User: How can a small protein grip a site that mixes greasy side chains, charges and exposed backbone? The target is the toxin CcdB from Rhizomicrobium, and the binder is a 69-residue minibinder.

Target: MKQFDVFTNPDPASAKSHPYLVVLQSDVLDRLNTRIVAPLIPPTSLPFFERLMPVVSVEGASYVIDPTNMGAVHVRMLKNPVASLSGYRERILAAIDLVIVGI

Starting design: SWHALLIGVTPRGTRSKRRWQERRLAEAEAEGASEEKIQMIRFLIMKLEQQEQALREMRAAAGLPPEDD

Modelled complex:
């Protein structure tokens, strides 16, 4: 797996509200048995800060990356890769920067 | 909840992140930062408050004691 790979959410209790997750962790850390990820959530009618929560396309539908809910999962949870968001790299990294460092 | 998937996410750790953002908000206000920056920090605080509450509810539902000092 690589940075920005997208997986289906393996947890059936949260998969409806959080259907996917994206790997945020740098590939230089690929020896670790955990990966830092963020959920993708369906777009809502509420206005969100698009810089903080980028709109992306996965499997023909639009989603929002929510880096405010990022965290570590064990690599064994990452079994069903479906896409890559590497084309959104700059936007995703800018959103992480807003969560960690700020404007 | 989504947080059940995550390793090591706790109400105490989330509170620490929220309090850091609260200090950052106070600094930004004192510096006269843009309204956009101020509103973004307030949004982060709100998200962390929601996460903190969800984690407390998840612990209570599992029969665990509150995680406080």
């Amino acid at each position: 797996m690589k940075q920005f790979d997208v997986f289906t959410n393996p947890d059936p209790a949260s998969a409806k509200s959080h259907p996917y997750l994206v790997v945020l962790q740098s590939d230089v850390l690929d020896r670790l048995n955990t990966r830092i990820v963020a959920p993708l959530i369906p777009p809502t009618s509420l206005p969100f800060f698009e810089r903080l929560m980028p709109v992306v396309s996965v499997e023909g539908a639009s989603y929002v990356i929510d880096p405010t809910n990022m965290g570590a999962v064990h690599v064994r949870m990452l079994k069903n890769p479906v896409a890559s968001l590497s084309g959104y790299r700059e936007r995703i990294l800018a959103a992480i920067d807003l969560v960690i460092v700020g404007i | 909840s989504w947080h059940a998937l995550l390793i090591g996410v706790t109400p105490r750790g989330t509170r620490s992140k929220r309090r850091w953002q609260e200090r950052r908000l106070a600094e930004a206000e004192a510096e006269g930062a843009s309204e956009e920056k101020i509103q973004m920090i307030r949004f982060l605080i709100m998200k962390l408050e929601q996460q903190e509450q969800a984690l407390r509810e998840m612990r209570a539902a599992a029969g665990l004691p509150p995680e406080d000092d």

Expert: It has to cover the nonpolar surface while offering partners to the polar groups it takes away from water. The starting design approaches with an N-terminal loop and two helices. All structures and binding effects here are computed rather than measured.

User: What does p.Leu6Arg do in the binder's loop?

Expert: This variant is predicted to bind more weakly than the starting design. Leu6 rests against target Gly71, where the lack of a side chain leaves the backbone accessible. A charged residue may suit that surface poorly, but the variant cannot be placed reliably, so its contacts are unknown.

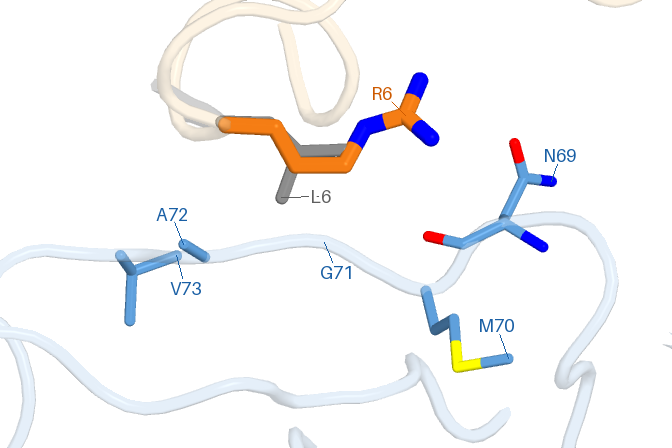
The p.Leu6Arg change near target Gly71, with the old side chain gray, the new one orange and target residues blue. In every panel, a dashed line is a polar contact in that particular model; the discussion ignores those that don't recur across predictions.

User: And p.Gln21Arg, in the first helix?

Expert: Computed binding goes up, making this the best design so far. Gln21 only grazes target Val99, whereas arginine hydrogen-bonds to that residue's backbone. Its longer reach probably brings a donor within range of the carbonyl. Arg21 is carried forward.

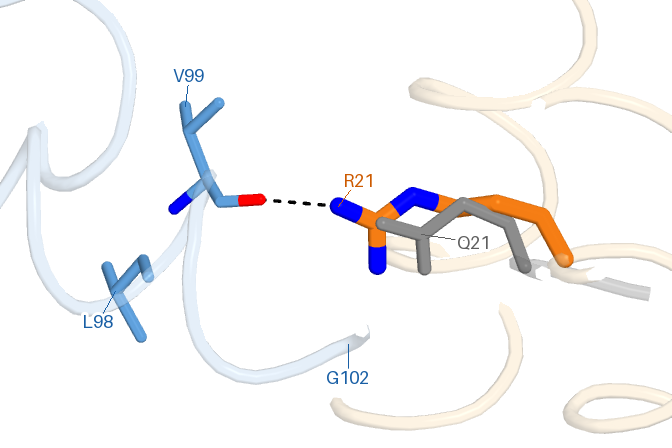
The p.Gln21Arg change beside target Leu98, Val99 and Gly102.

User: What about p.Lys47Arg, in the second helix?

Expert: It scores about level with the best design so far, so Lys47 stays. Both side chains form a salt bridge with target Asp66 and touch target Thr68. Arginine adds a hydrogen bond to Thr68 and contact with target Leu46, but neither these nor gains elsewhere bring a clear benefit. The shared positive charge may be what counts.

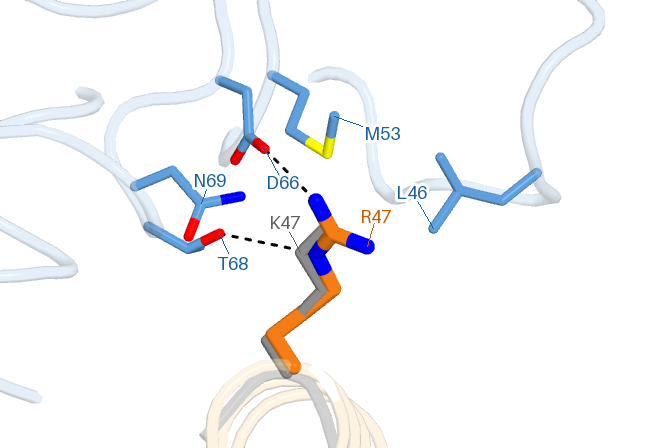
The p.Lys47Arg change with target Leu46, Asp66 and Thr68.

User: Back in the first helix, how does p.Arg21His fare?

Expert: Predicted binding is essentially unchanged, and Arg21 remains. Histidine also hydrogen-bonds to the backbone of target Val99, suggesting that this bond matters more than a full positive charge.

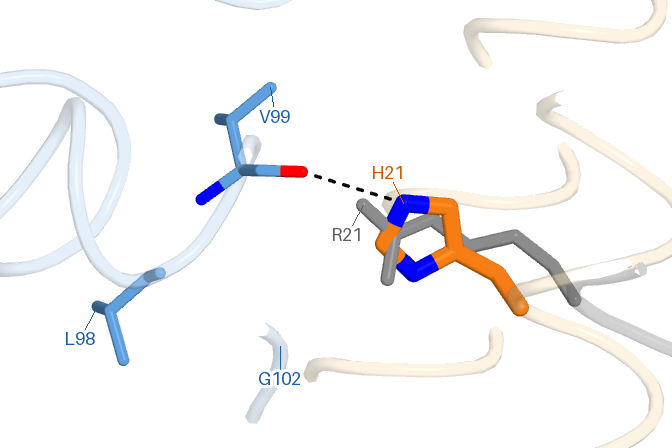
The p.Arg21His change beside target Val99 and Gly102.

User: What happens with p.Leu6Tyr?

Expert: Computed binding goes down. Tyrosine spreads beyond target Gly71 to Val37, Asn69, Met70 and Val73, and hydrogen-bonds to the Asn69 backbone. Meanwhile, binder Trp2 loses its own bond to that backbone and its packing against target Val37 and Ala38. The two rings appear to compete for space, so Leu6 stays.

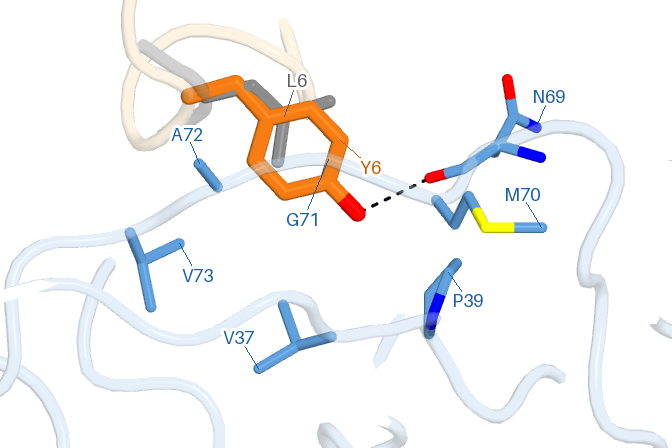
The p.Leu6Tyr change among target Val37, Asn69, Met70, Gly71 and Val73.

User: And p.Ile7Glu, one step along the loop?

Expert: The variant is inferior by the score. Glutamate preserves the backbone-to-backbone hydrogen bond with target Ala72 and the packing against Ala72 and Val73, but loses isoleucine's contact with target His74. Partly burying a carboxylate there probably costs more than it returns.

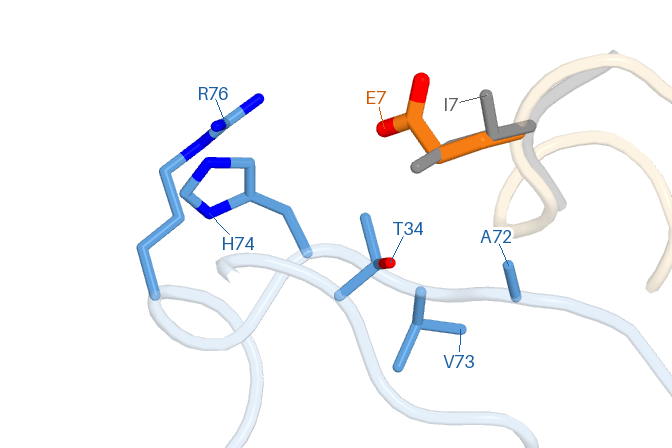
The p.Ile7Glu change along target Ala72, Val73 and His74.

User: How about p.Leu6Val/p.Arg21Met/p.Glu36Ala, spanning the loop and both helices?

Expert: It is predicted to bind far more weakly, and no dependable arrangement emerges. Valine shortens the side chain facing target Gly71, methionine cannot donate the hydrogen bond to target Val99, and alanine cannot form Glu36's salt bridge with target Arg51. Any of these could contribute.

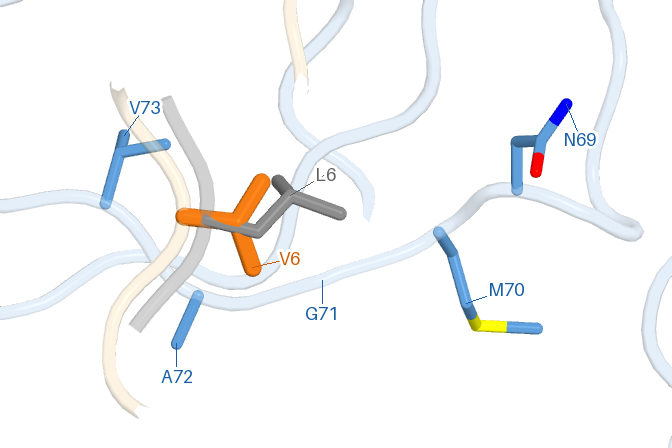
The p.Leu6Val change near target Gly71 and Ala72.

User: What does p.Leu6Ala do alone?

Expert: It scores far below the best design so far. Alanine merely brushes target Gly71, Ala72 and Val73. Binder Trp2 picks up target Met70 and Gly71 while losing Ala38, and binder Lys47 leaves target Thr68. A methyl group seems too small to seat the loop as leucine does.

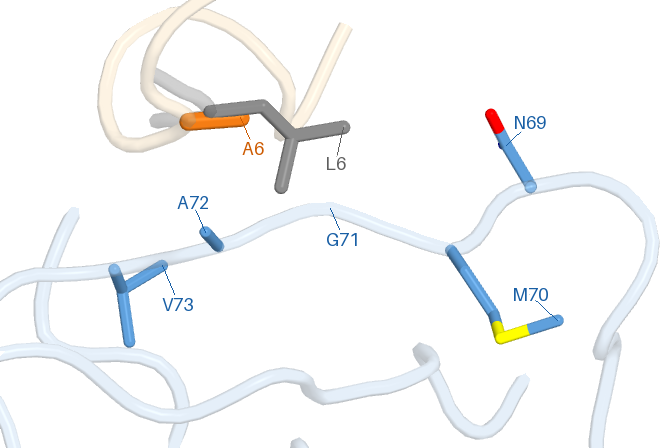
The p.Leu6Ala change beside target Gly71, Ala72 and Val73.

User: And p.Ile7Pro/p.Met40Leu/p.Lys47Arg, in the loop and second helix?

Expert: Computed binding goes down sharply, leaving the binder's placement uncertain. Proline lacks an amide hydrogen and restricts the backbone, which could disrupt pairing with target Ala72. The change at binder position 47 is neutral alone, but Met40, which lies against target Phe49 and Leu98, is also replaced, so proline's effect is not isolated.

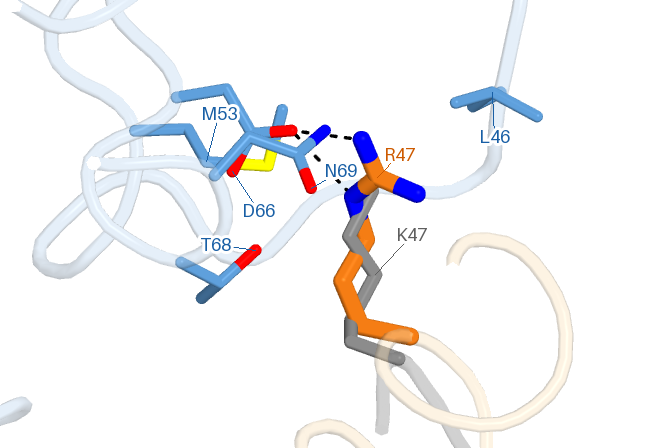
The p.Lys47Arg change near target Asp66 and Thr68.

User: What comes of p.Ile7Ser/p.Glu36Ser/p.Leu44Phe?

Expert: This variant is far inferior by the score, and its contacts cannot be assigned with confidence. The serines remove most of Ile7's nonpolar bulk and the charge that pairs with target Arg51. Phenylalanine, in the second helix, may crowd the spot where Leu44 meets target Leu52. Their separate effects are unknown.

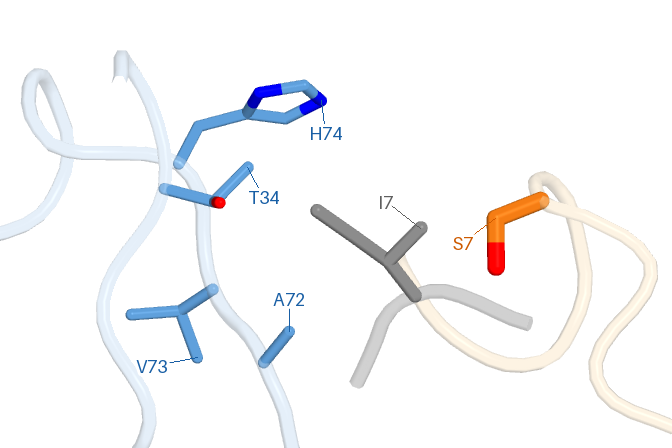
The p.Ile7Ser change near target Ala72, Val73 and His74, with the variant laid onto the earlier design's pose.

User: How does p.Leu6Tyr/p.Trp20Phe/p.Gln51Tyr compare?

Expert: Much weaker binding is predicted, with no trustworthy model of the complex. Beforehand, binder Trp20 in the first helix only skims target Ile103, and binder Gln51 in the second has slight contact with target Thr68 and Asn69. Tyr6 is already unfavorable alone, and the other changes may deepen the loss.

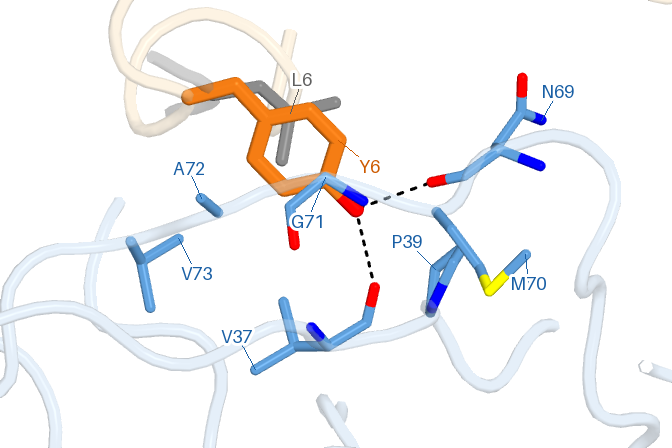
The p.Leu6Tyr change with target Val37, Asn69 and Gly71.

User: What does p.Leu6Arg do now that the binder carries Arg21?

Expert: It scores far below the best design so far. Arg6 touches target Gly71 and hydrogen-bonds to the backbone and side chain of target Asn69. However, binder His3 loses its bond to Asn69, and binder Trp2 loses target Ala38. Despite new contacts from binder Ser1 and Gln51, arginine seems to unsettle its neighbors in the loop.

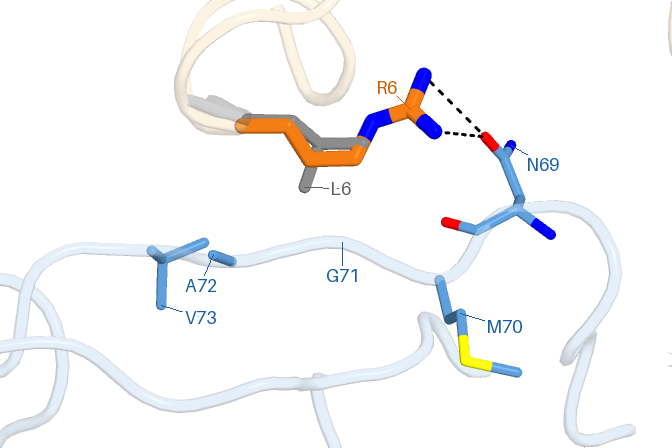
The p.Leu6Arg change beside target Asn69, Met70 and Gly71.

User: And p.Met40Leu by itself?

Expert: This variant is predicted to bind more tightly and becomes the best design so far. Methionine lies against target Phe49 and Leu98, while leucine meets target Leu52, Gly102 and Ile103. Binder Glu36 also gains contact with Ile103, and binder Leu44 moves from target Leu52 to Thr68. The branched, less flexible side chain may fit this greasy patch at a lower entropic cost. Leu40 is carried forward with Arg21.

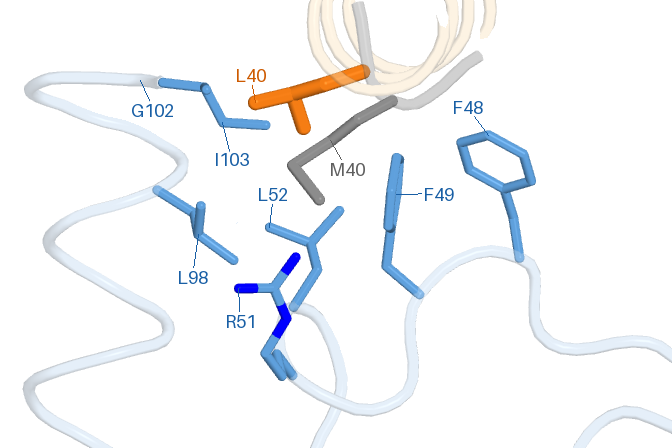
The p.Met40Leu change among target Phe49, Leu52, Leu98, Gly102 and Ile103.

User: What about p.Trp2Tyr/p.Phe43Val/p.Gln51Arg, in the loop and second helix?

Expert: Computed binding goes up, and all three changes join the best design so far. Tyr2 keeps tryptophan's contacts with target His18, Leu21, Pro39 and Asn69, including the backbone hydrogen bond, but gives up Val37 and Ala38. Val43 touches target Phe49, whereas Phe43 touches target Leu52 and Met53. Binder Arg51 turns glutamine's glancing contact into hydrogen bonds with target Asn69 and the Thr68 backbone. Those bonds are a plausible source of the gain, though no single change can be credited.

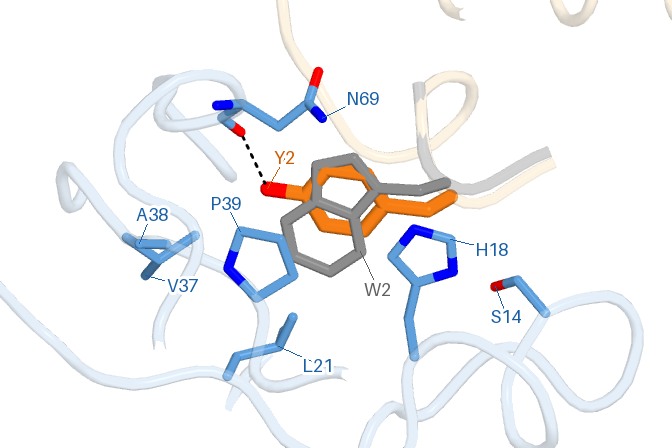
The p.Trp2Tyr change among target His18, Leu21, Pro39 and Asn69.

User: How does p.Leu6Glu/p.Lys37Asn/p.Leu44Ile do?

Expert: By the score it is far inferior, and the binder's position is unresolved. Glutamate puts a charge where Leu6 covers target Gly71. In the second helix, the other changes may disturb Lys37's packing against target Ile103 and Leu44's against target Thr68. Earlier variants make position 6 a suspect without settling the matter.

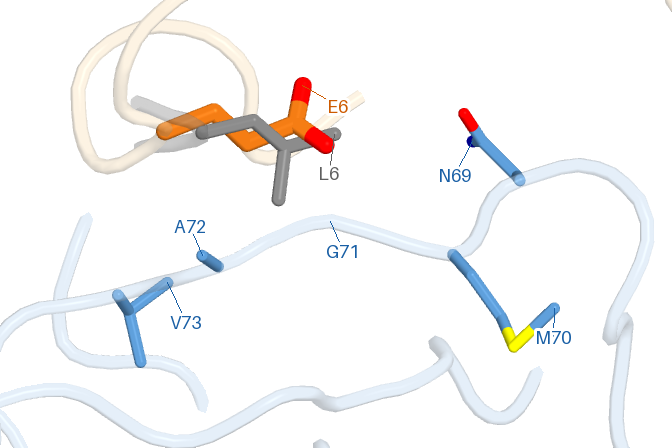
The p.Leu6Glu change near target Met70, Gly71 and Ala72.

User: And p.Glu36Ala/p.Leu40Glu/p.Arg51Ile, all in the second helix?

Expert: The variant is predicted to bind much more weakly, with no reliable structure to inspect. Alanine cannot keep the salt bridge to target Arg51, and isoleucine cannot replace binder Arg51's hydrogen bonds to target Thr68 and Asn69. Glutamate brings a charge where Leu40 now nestles among target Phe48, Leu52, Leu98, Gly102 and Ile103. Each is plausibly costly.

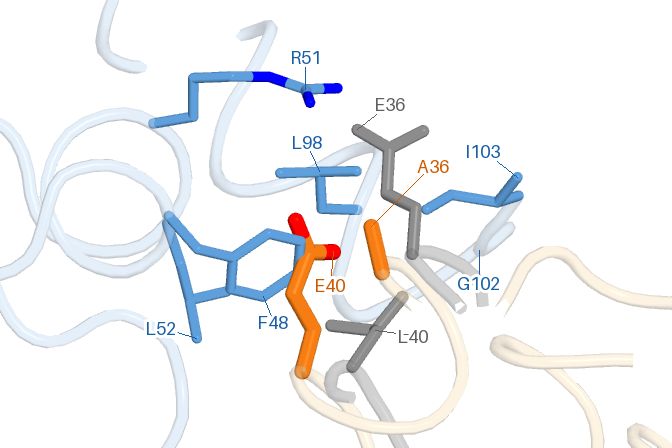
The p.Leu40Glu and p.Glu36Ala changes near target Phe48, Arg51, Leu52 and Ile103, with the variant laid onto the earlier design's pose.

User: What does p.Leu5Thr do in the loop?

Expert: Computed binding goes down steeply, so Leu5 stays. Leucine lies against target Pro10 and Asp11, while threonine keeps Asp11 and trades Pro10 for target Met77. Losing nonpolar cover over the proline may matter, but this modest shift does not fully explain so large a drop.

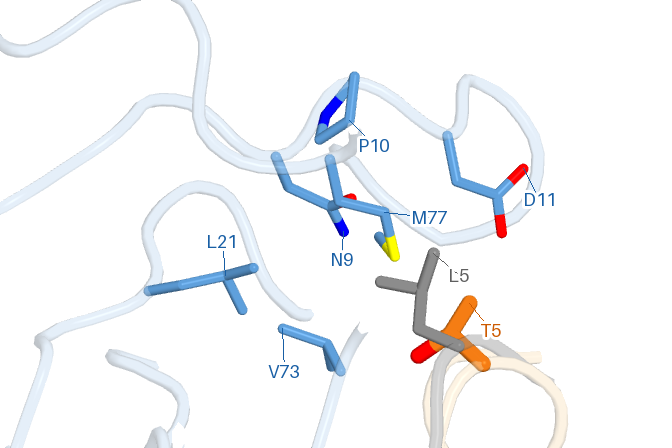
The p.Leu5Thr change beside target Pro10, Asp11 and Met77.

User: Which design comes out best overall?

Expert: The one carrying p.Trp2Tyr/p.Gln21Arg/p.Met40Leu/p.Phe43Val/p.Gln51Arg. It scores far above the starting design, and its interface is predicted with confidence.

Final design: SYHALLIGVTPRGTRSKRRWRERRLAEAEAEGASEEKIQLIRVLIMKLEQREQALREMRAAAGLPPEDD

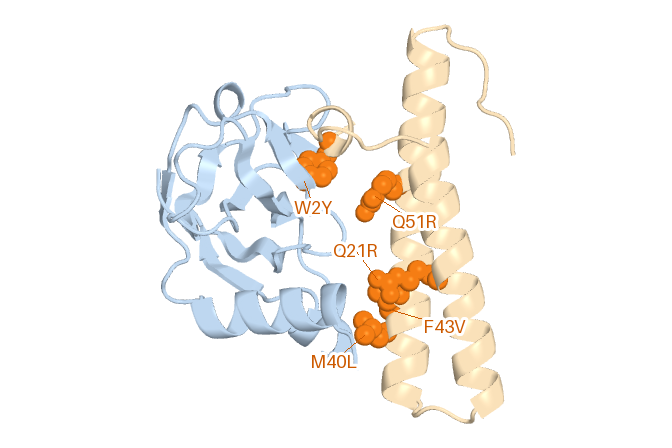
The whole final complex, with the target pale blue, the binder pale orange and side chains that differ from the start as orange spheres.

User: So what does this target want from a binder?

Expert: In the binder's loop, the predictions favor an aromatic residue at position 2 against target His18, Leu21 and Pro39, with binder His3 bonded to target Asn69. They also favor aliphatic side chains: Leu5 over target Pro10, Leu6 over target Gly71, and Ile7 pairing its backbone with target Ala72.

On the helices, they favor leucine at position 40 in the nonpolar patch around target Leu52, and a donor such as arginine or histidine at 21 that reaches the backbone of target Val99. Lysine or arginine at 47 suits target Asp66. Binder Arg51 and Val43 are supported only together with Tyr2, and Glu36, which pairs with target Arg51, is never changed alone.

The predictions argue against polar replacements at binder positions 5 and 7, and against shrinking, enlarging or charging Leu6. They also disfavor new contacts that come at a neighbor's expense, especially around target Asn69.